Nanobody design against a bacterial biotin carboxyl carrier protein

The target was the biotin carboxyl carrier protein subunit of a bacterial acetyl-CoA carboxylase.

Target sequence: MSIEIESPMPGTVQEIFVTVGDRLDADEQIIVLEAMKMEHSIFTPAEGVVTDVLVEEDQKVEARQVLVLLESPE

Starting nanobody (VHH), the binder: QVQLVESGGGLVQPRGSLRLSCAASGFVSSILRMSWYRQAPGKEREMVSTIVIRDGKTNYSDSVKGRFTISRDNAKNTVYLHMNSLKPEDTAVYYCNALARKGDPWGQGTQVTVSS

This is the structural model for those sequences.
Amino acid sequence: MSIEIESPMPGTVQEIFVTVGDRLDADEQIIVLEAMKMEHSIFTPAEGVVTDVLVEEDQKVEARQVLVLLESPE
Amino acid sequence: QVQLVESGGGLVQPRGSLRLSCAASGFVSSILRMSWYRQAPGKEREMVSTIVIRDGKTNYSDSVKGRFTISRDNAKNTVYLHMNSLKPEDTAVYYCNALARKGDPWGQGTQVTVSS
Repeated sequence: MSIEIESPMPGTVQEIFVTVGDRLDADEQIIVLEAMKMEHSIFTPAEGVVTDVLVEEDQKVEARQVLVLLESPE
Repeated sequence: QVQLVESGGGLVQPRGSLRLSCAASGFVSSILRMSWYRQAPGKEREMVSTIVIRDGKTNYSDSVKGRFTISRDNAKNTVYLHMNSLKPEDTAVYYCNALARKGDPWGQGTQVTVSS
């Protein structure tokens, strides 16, 4: 099952901690956004393998913009 | 879990130097980023410096840029904050923070006091 991990708000990608092929548990930190002069952590919603990273560090993103694709065994 | 212990705080004269250490233990392989924060009495905690573990990328707040240097030793379990040209406004409790895959533990803090 492919899961889209989206940005919850407009912001700037500050750090990306994952690459394609990484196997992750649920609730792992994968990205830090800067939004409203504060850091906002993005977490995995489920276990899975990263199939795509669609953004780069310092990239501006919008609410609901897809950041990472995760292939879940569910 | 990751545990953090800061050390190296103390009393120092203006324009002096000090080196803080943060030793990490436990699940250190889960650490993604190490950071120093500080909090002066009556003020909000603020970021001082960060270092990303995978690539060594560092960042500094404008208030310390050019005066402080974050570094990590070869063992990769300890980060340092090298503080030079200290000012009275650098007086604060300095906290080590780790951003881990799960969780973001904090150390207990170490007091730095720059006499006026």

The site on the target was largely acidic. Its strands contributed Glu15, Val32, Glu39, Ser41 and Phe43, and its loops contributed Phe17, the stretch from Asp25 to Gln29, and Glu57. Numbering is sequential along each chain and follows no antibody scheme.

However plausible they seem, all structures and binding effects here were computed, not measured. Each trial made a pair of substitutions in the best binder so far, called the template.

Trial 1. In the computational screen, p.Lys102Tyr with p.Gly103Gln was predicted to weaken binding greatly. In the template's CDR3, Lys102 formed a salt bridge with target Asp25, hydrogen-bonded to the Ala26 backbone and lay against Asp27 and Glu28. The backbone of binder Gly103 bonded to target Gln29. The variant could not be placed reliably, perhaps because tyrosine removed a positive charge beside an acidic loop or because glutamine crowded the glycine's space.

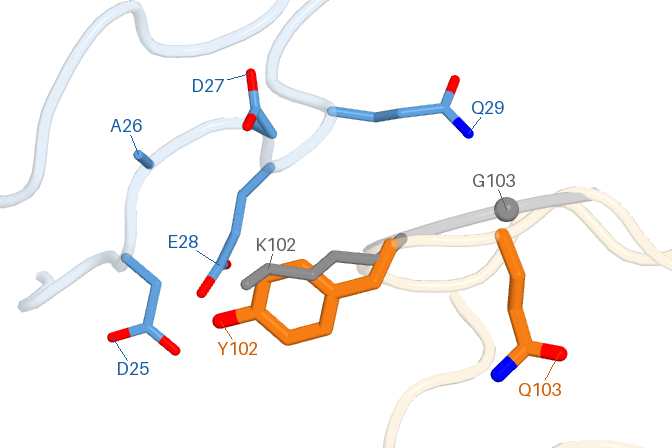
Binder p.Lys102Tyr and p.Gly103Gln laid onto the template's pose by target Asp25 to Gln29, with old side chains gray, new ones orange and target residues blue. In every panel, a dashed line is a polar contact in that particular model; some don't hold up in repeat predictions, and the text doesn't count them.

Trial 2. The takeaway for p.Arg101Glu with p.Lys102His was that predicted binding deteriorated sharply. Binder Arg101 had rested on target Glu28 and made a backbone-to-backbone hydrogen bond with Gln29. Glutamate reversed its charge, while the mostly neutral histidine was a poor stand-in for Lys102 at target Asp25. No dependable pose emerged, plausibly because CDR3 no longer complemented the acidic loop.

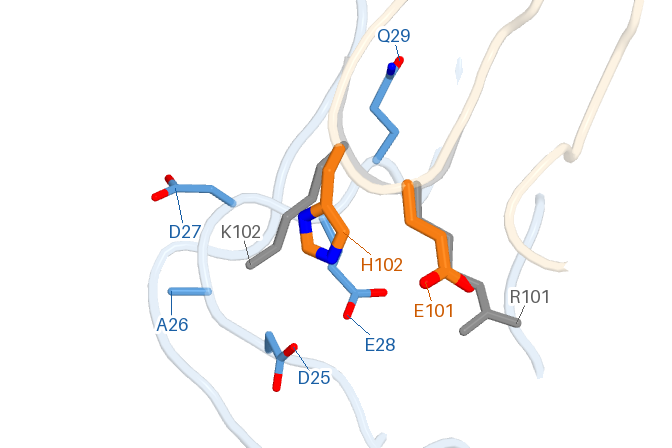
Binder p.Arg101Glu and p.Lys102His laid onto the template's pose near target Asp25 to Gln29.

Trial 3. For p.Arg54Trp with p.Arg101His, modelled binding went far down. Arg54 in CDR2 had hydrogen-bonded to the backbone of target Ile16, and Arg101 had lain along target Glu28. Both long, positive side chains gave way to rings, and the binder's position became uncertain. Lost charge or awkward shape could have been responsible. The starting design remained the template.

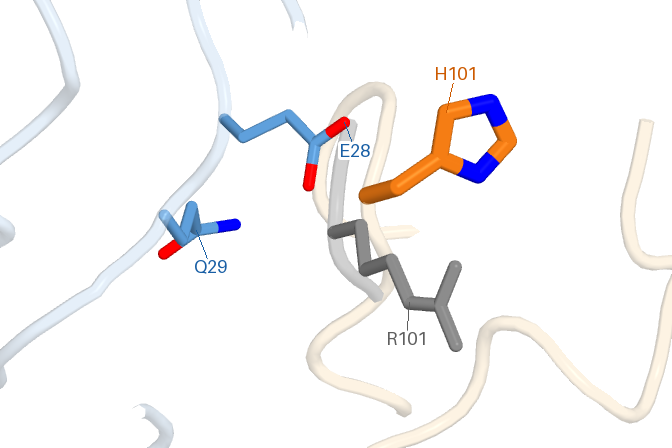
Binder p.Arg101His laid onto the template's pose beside target Glu28 and Gln29.

Trial 4. Under p.Leu99Asn and p.Gly103Ser, predicted affinity for the target went up. In CDR3, Asn99 kept leucine's packing against target Phe17 and Gln29 and added a hydrogen bond to Gln29, as an amide can and leucine's side chain cannot. Ser103 lost the glycine's backbone bond and only grazed target Gln29 and Phe43. Elsewhere, binder Arg33 gained packing on Phe17, framework Tyr37 a hydrogen bond to Glu39, and Lys57 a salt bridge with Glu15. Binder Asp55 no longer sat near the like-charged target Glu57, although Lys102 lost its bridge to Asp25. The gain may have reflected this wider adjustment, and neither substitution could be credited alone. The variant became the template.

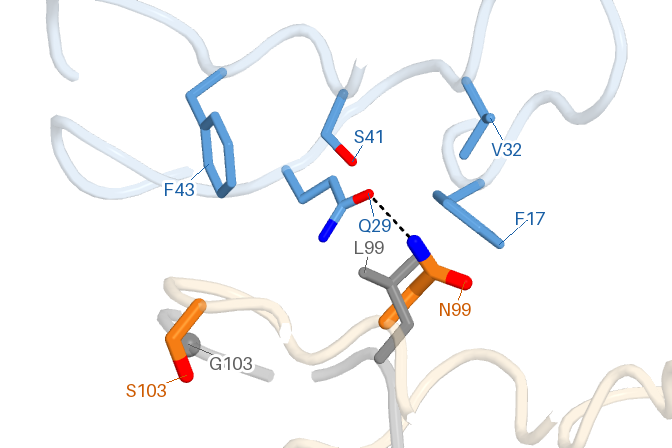
Binder p.Leu99Asn and p.Gly103Ser with target Phe17, Gln29, Val32, Ser41 and Phe43.

Trial 5. With p.Arg33Ser and p.Ser103Lys, computed affinity fell far below the template's. Arg33 in CDR1 had packed against target Glu15 and Phe17 and formed salt bridges with Glu15 and Glu39. Serine had neither the reach nor the charge for that role, while lysine added bulk where binder Ser103 had scarcely met the target. No trustworthy pose was found, so a positive charge added in CDR3 apparently did not make up for the one removed.

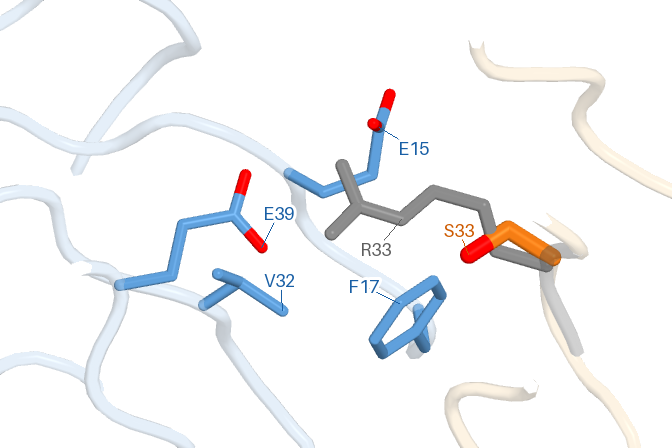
Binder p.Arg33Ser laid onto the template's pose by target Glu15, Phe17, Val32 and Glu39.

Trial 6. The screen predicted much weaker binding for p.Val52Tyr with p.Arg101Tyr. The compact Val52 in CDR2 had sat against target Glu15, and Arg101 against target Glu28. Tyrosine may have been too large at the first position, and it removed a charge at the second. With no reliable placement for the variant, these explanations could not be separated.

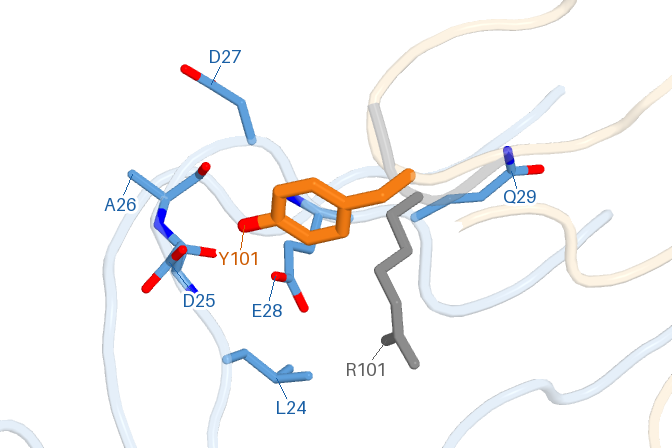
Binder p.Arg101Tyr laid onto the template's pose along target Leu24 to Gln29.

Trial 7. The takeaway for p.Arg33Leu with p.Asp104Asn was a steep decline in predicted binding. Leucine could in principle pack on target Phe17, but could not replace the salt bridges from Arg33 to Glu15 and Glu39. In the template's CDR3, Asp104 hydrogen-bonded to target Gln29 and Ser41, which asparagine might also do. The model settled on no clear pose, and on chemical grounds the lost arginine was the likelier cause.

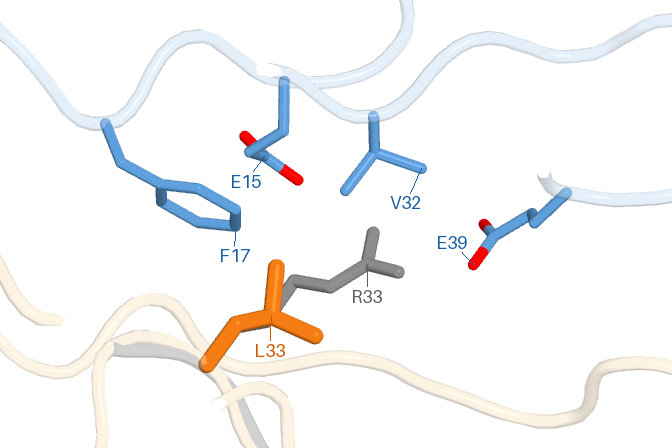
Binder p.Arg33Leu laid onto the template's pose by target Glu15, Phe17, Val32 and Glu39.

Trial 8. For p.Ala100Pro with p.Ser103Asp, expected binding dropped heavily. Ala100 in CDR3 had hydrogen-bonded to target Gln29 through its backbone. Proline lacks a backbone NH and restricts a loop's shape, while aspartate at binder position 103 brought negative charge toward an acidic surface. Either could explain why the variant had no convincing pose.

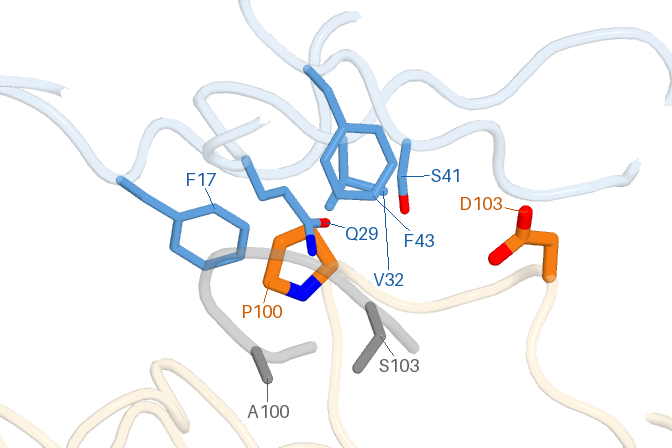
Binder p.Ala100Pro and p.Ser103Asp laid onto the template's pose near target Phe17, Gln29 and Phe43.

Trial 9. Under p.Arg54Lys and p.Ser103Thr, modelled affinity went down a long way. In this template, binder Arg54 formed a salt bridge with target Asp22, and Ser103 brushed Gln29 and Phe43. Neither Lys54 nor Thr103 kept a consistent contact with the target. The lost bridge or threonine's branching might have mattered, but the contacts did not explain so large a fall.

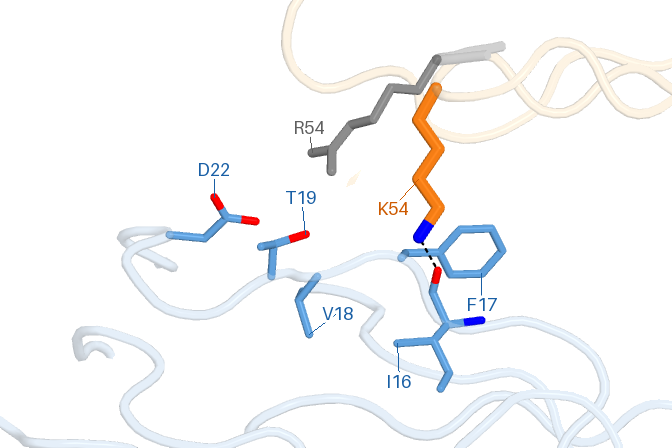
Binder p.Arg54Lys beside target Ile16 to Thr19 and Asp22.

Trial 10. With p.Leu32Phe and p.Asp104Ser, predicted affinity was greatly diminished relative to the template. Leu32 in CDR1 had packed on target Phe17, where a rigid ring may have fitted less well. Serine, shorter than Asp104, may have been unable to reach both target Gln29 and Ser41. The pose was too uncertain to test either idea.

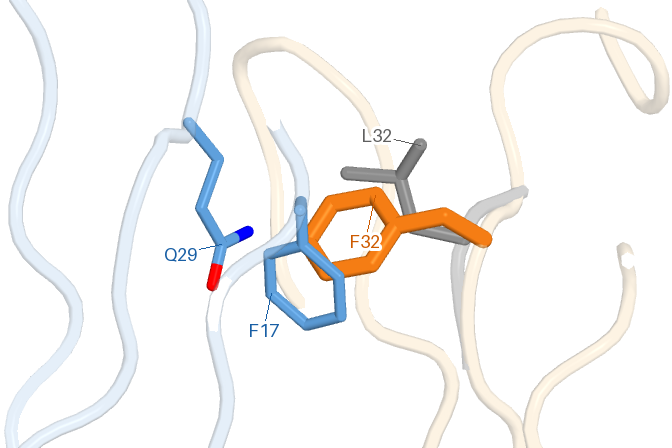
Binder p.Leu32Phe laid onto the template's pose by target Phe17 and Gln29.

Trial 11. In the screen, p.Arg101His with p.Ser103Gln was predicted to bind far more weakly. Histidine took the long, positive Arg101 side chain away from target Glu28, and glutamine enlarged a binder residue that had only skimmed Gln29 and Phe43. The variant lacked a dependable pose. Each new residue had appeared in an earlier poor pairing, so both remained suspect.

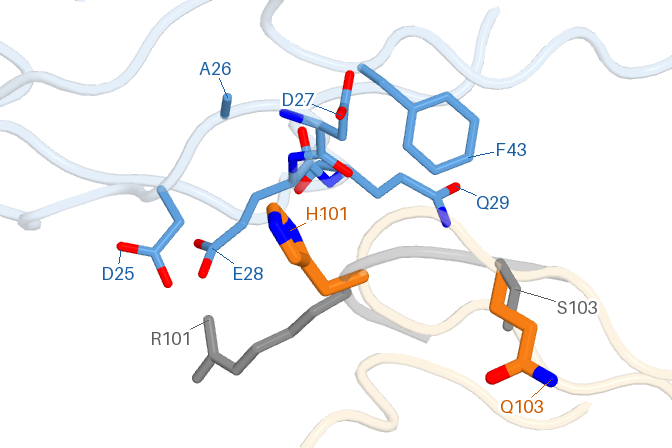
Binder p.Arg101His and p.Ser103Gln laid onto the template's pose near target Asp25 to Gln29 and Phe43.

Trial 12. The takeaway for p.Leu32Met with p.Arg54Lys was that predicted binding improved. Met32 kept leucine's contact with target Phe17 and also packed on Gln29, plausibly because its longer, flexible side chain could reach both. Lys54 gave up the bridge to target Asp22 and found no lasting partner, while binder Lys102 regained its salt bridge with Asp25. Methionine was the more likely contributor, though it was not tested alone. Since p.Arg54Lys was accommodated here, the fall in trial 9 may have owed more to Thr103. The variant became the template.

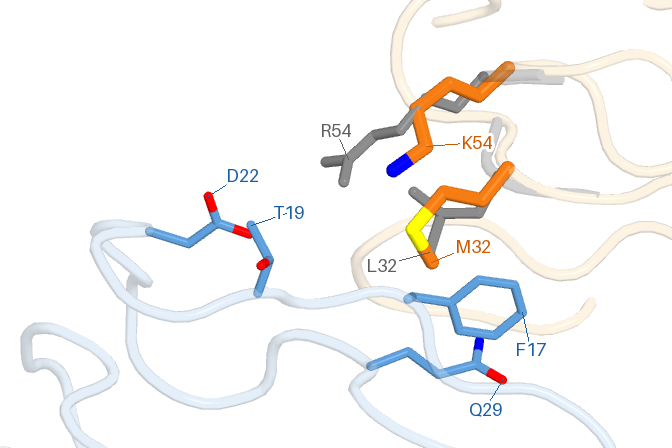
Binder p.Leu32Met and p.Arg54Lys with target Phe17, Thr19, Asp22 and Gln29.

Trial 13. For p.Lys57Arg with p.Arg101Tyr, computed binding went down markedly. Lys57 in CDR2 had formed salt bridges with target Glu15 and Glu57, and arginine kept that charge in a different shape. In this template, Arg101 held only its backbone bond to target Gln29, which tyrosine could in principle also make. The contacts therefore did not explain the absence of a reliable pose, although Arg101 may have helped through general electrostatic attraction or loop shape.

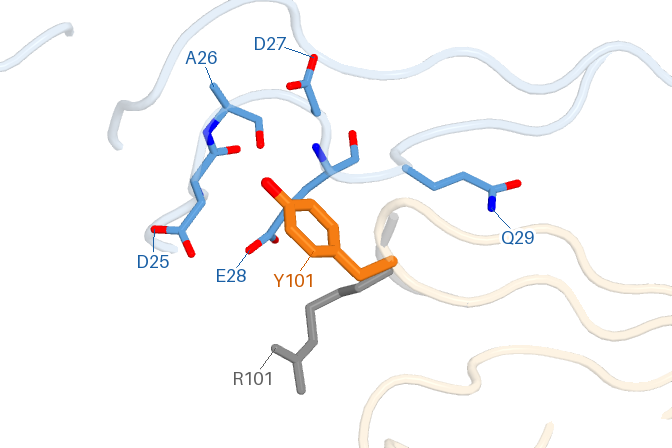
Binder p.Arg101Tyr laid onto the template's pose along target Asp25 to Gln29.

Trial 14. Under p.Val52Thr and p.Asp104Asn, predicted affinity held about steady. Thr52, similar in shape to valine, still packed on target Glu15 and added a hydrogen bond to it. Binder Lys57 lost its bridge to that same glutamate, perhaps offsetting the new bond. Asn104 preserved the hydrogen bonds to target Gln29 and Ser41, suggesting that they needed no negative charge and that Leu33 had been the main problem in trial 7. The template stayed as it was.

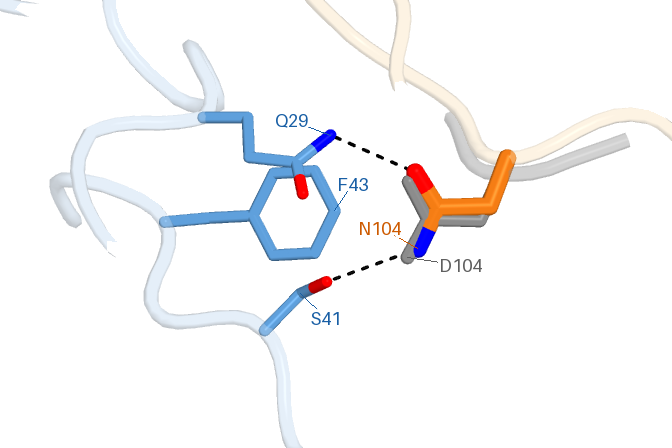
Binder p.Asp104Asn with target Gln29, Ser41 and Phe43.

Trial 15. With p.Arg33Ser and p.Arg101Met, expected affinity was far lower than the template's. Serine again removed the means of bridging target Glu15 and Glu39. Methionine kept much of Arg101's length, and a backbone able to bond to target Gln29, but none of its charge. The binder could not be positioned with confidence, consistent with a need for positive side chains at this site.

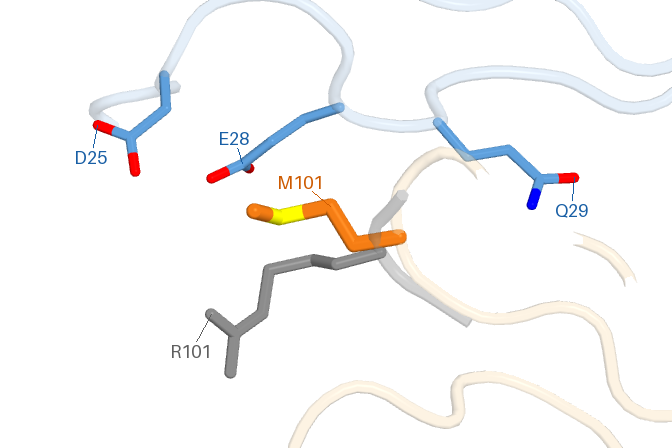
Binder p.Arg101Met laid onto the template's pose by target Asp25, Glu28 and Gln29.

Trial 16. The screen predicted a large loss of binding for p.Arg33Val with p.Asp104Thr. Short, nonpolar valine could not take over Arg33's salt bridges with target Glu15 and Glu39. Threonine remained polar but lacked the geometry with which aspartate or asparagine had bonded to target Gln29 and Ser41. No credible pose resulted, and both substitutions may have contributed.

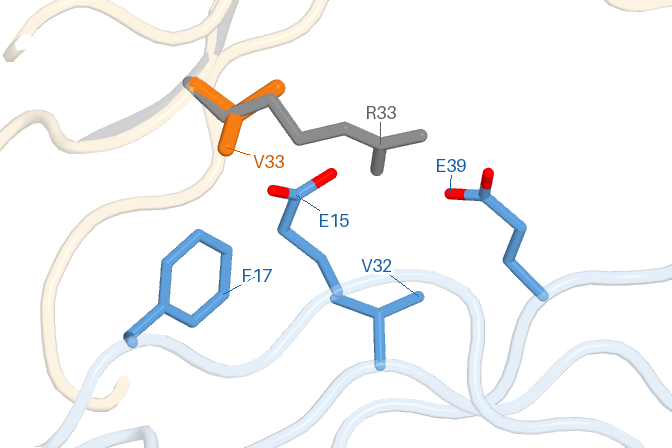
Binder p.Arg33Val laid onto the template's pose by target Glu15, Phe17, Val32 and Glu39.

Trial 17. The takeaway for p.Arg33His with p.Ser103Arg was that modelled binding deteriorated severely. Histidine, shorter and mostly uncharged, was unlikely to span target Glu15 and Glu39 as Arg33 had. Arginine replaced the small binder Ser103 at the margin of target Gln29 and Phe43. The pose was again unresolved, suggesting, as in trial 5, that where the charge sat mattered as well as its total.

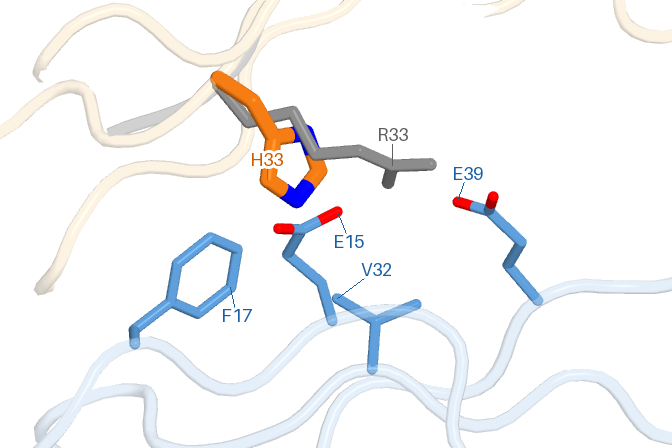
Binder p.Arg33His laid onto the template's pose by target Glu15, Phe17, Val32 and Glu39.

The best design was that of trial 12, carrying p.Leu32Met, p.Arg54Lys, p.Leu99Asn and p.Gly103Ser. It was predicted to bind far better than the starting nanobody, with moderate confidence in the modelled interface.

Final sequence: QVQLVESGGGLVQPRGSLRLSCAASGFVSSIMRMSWYRQAPGKEREMVSTIVIKDGKTNYSDSVKGRFTISRDNAKNTVYLHMNSLKPEDTAVYYCNANARKSDPWGQGTQVTVSS

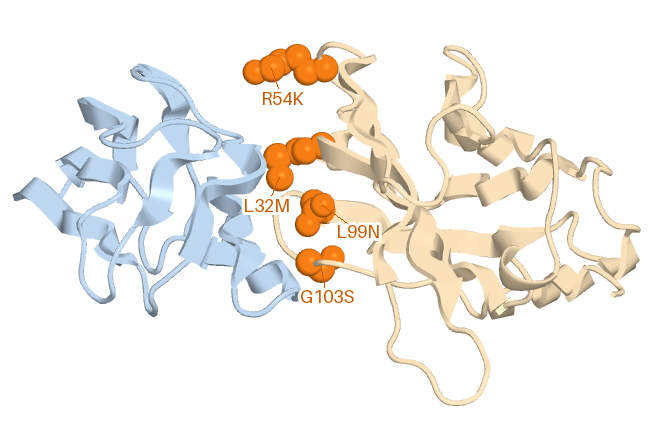
The whole final complex, with the target pale blue, the binder pale orange and side chains that differ from the start as orange spheres.

The predictions favored long, positive binder side chains placed against the target's acids: Arg33 at Glu15 and Glu39, Lys57 at Glu15 and Glu57, and Lys102 at Asp25 and Glu28. They also favored keeping Arg101, although its final contact was through the backbone. Binder Tyr37 and Val52 completed the contacts with target Glu39 and Glu15, and threonine appeared acceptable at position 52.

Around target Phe17 and Gln29, the favored binder offered flexible hydrophobic packing from Met32 and a small amide from Asn99. Target Gln29 was the hydrogen-bonding hub, engaged by Asn99, the backbones of binder residues 100 and 101, and aspartate or asparagine at 104, which also reached target Ser41.

The predictions argued against replacing binder Arg33 or Arg101 and against anything larger than serine at 103, since every such variant fared far worse. With less evidence, they disfavored removing the charge at 102, aromatic rings at 32, 52 or 54, proline at 100, and serine or threonine at 104. Because substitutions always came in pairs, each of these preferences remained an inference.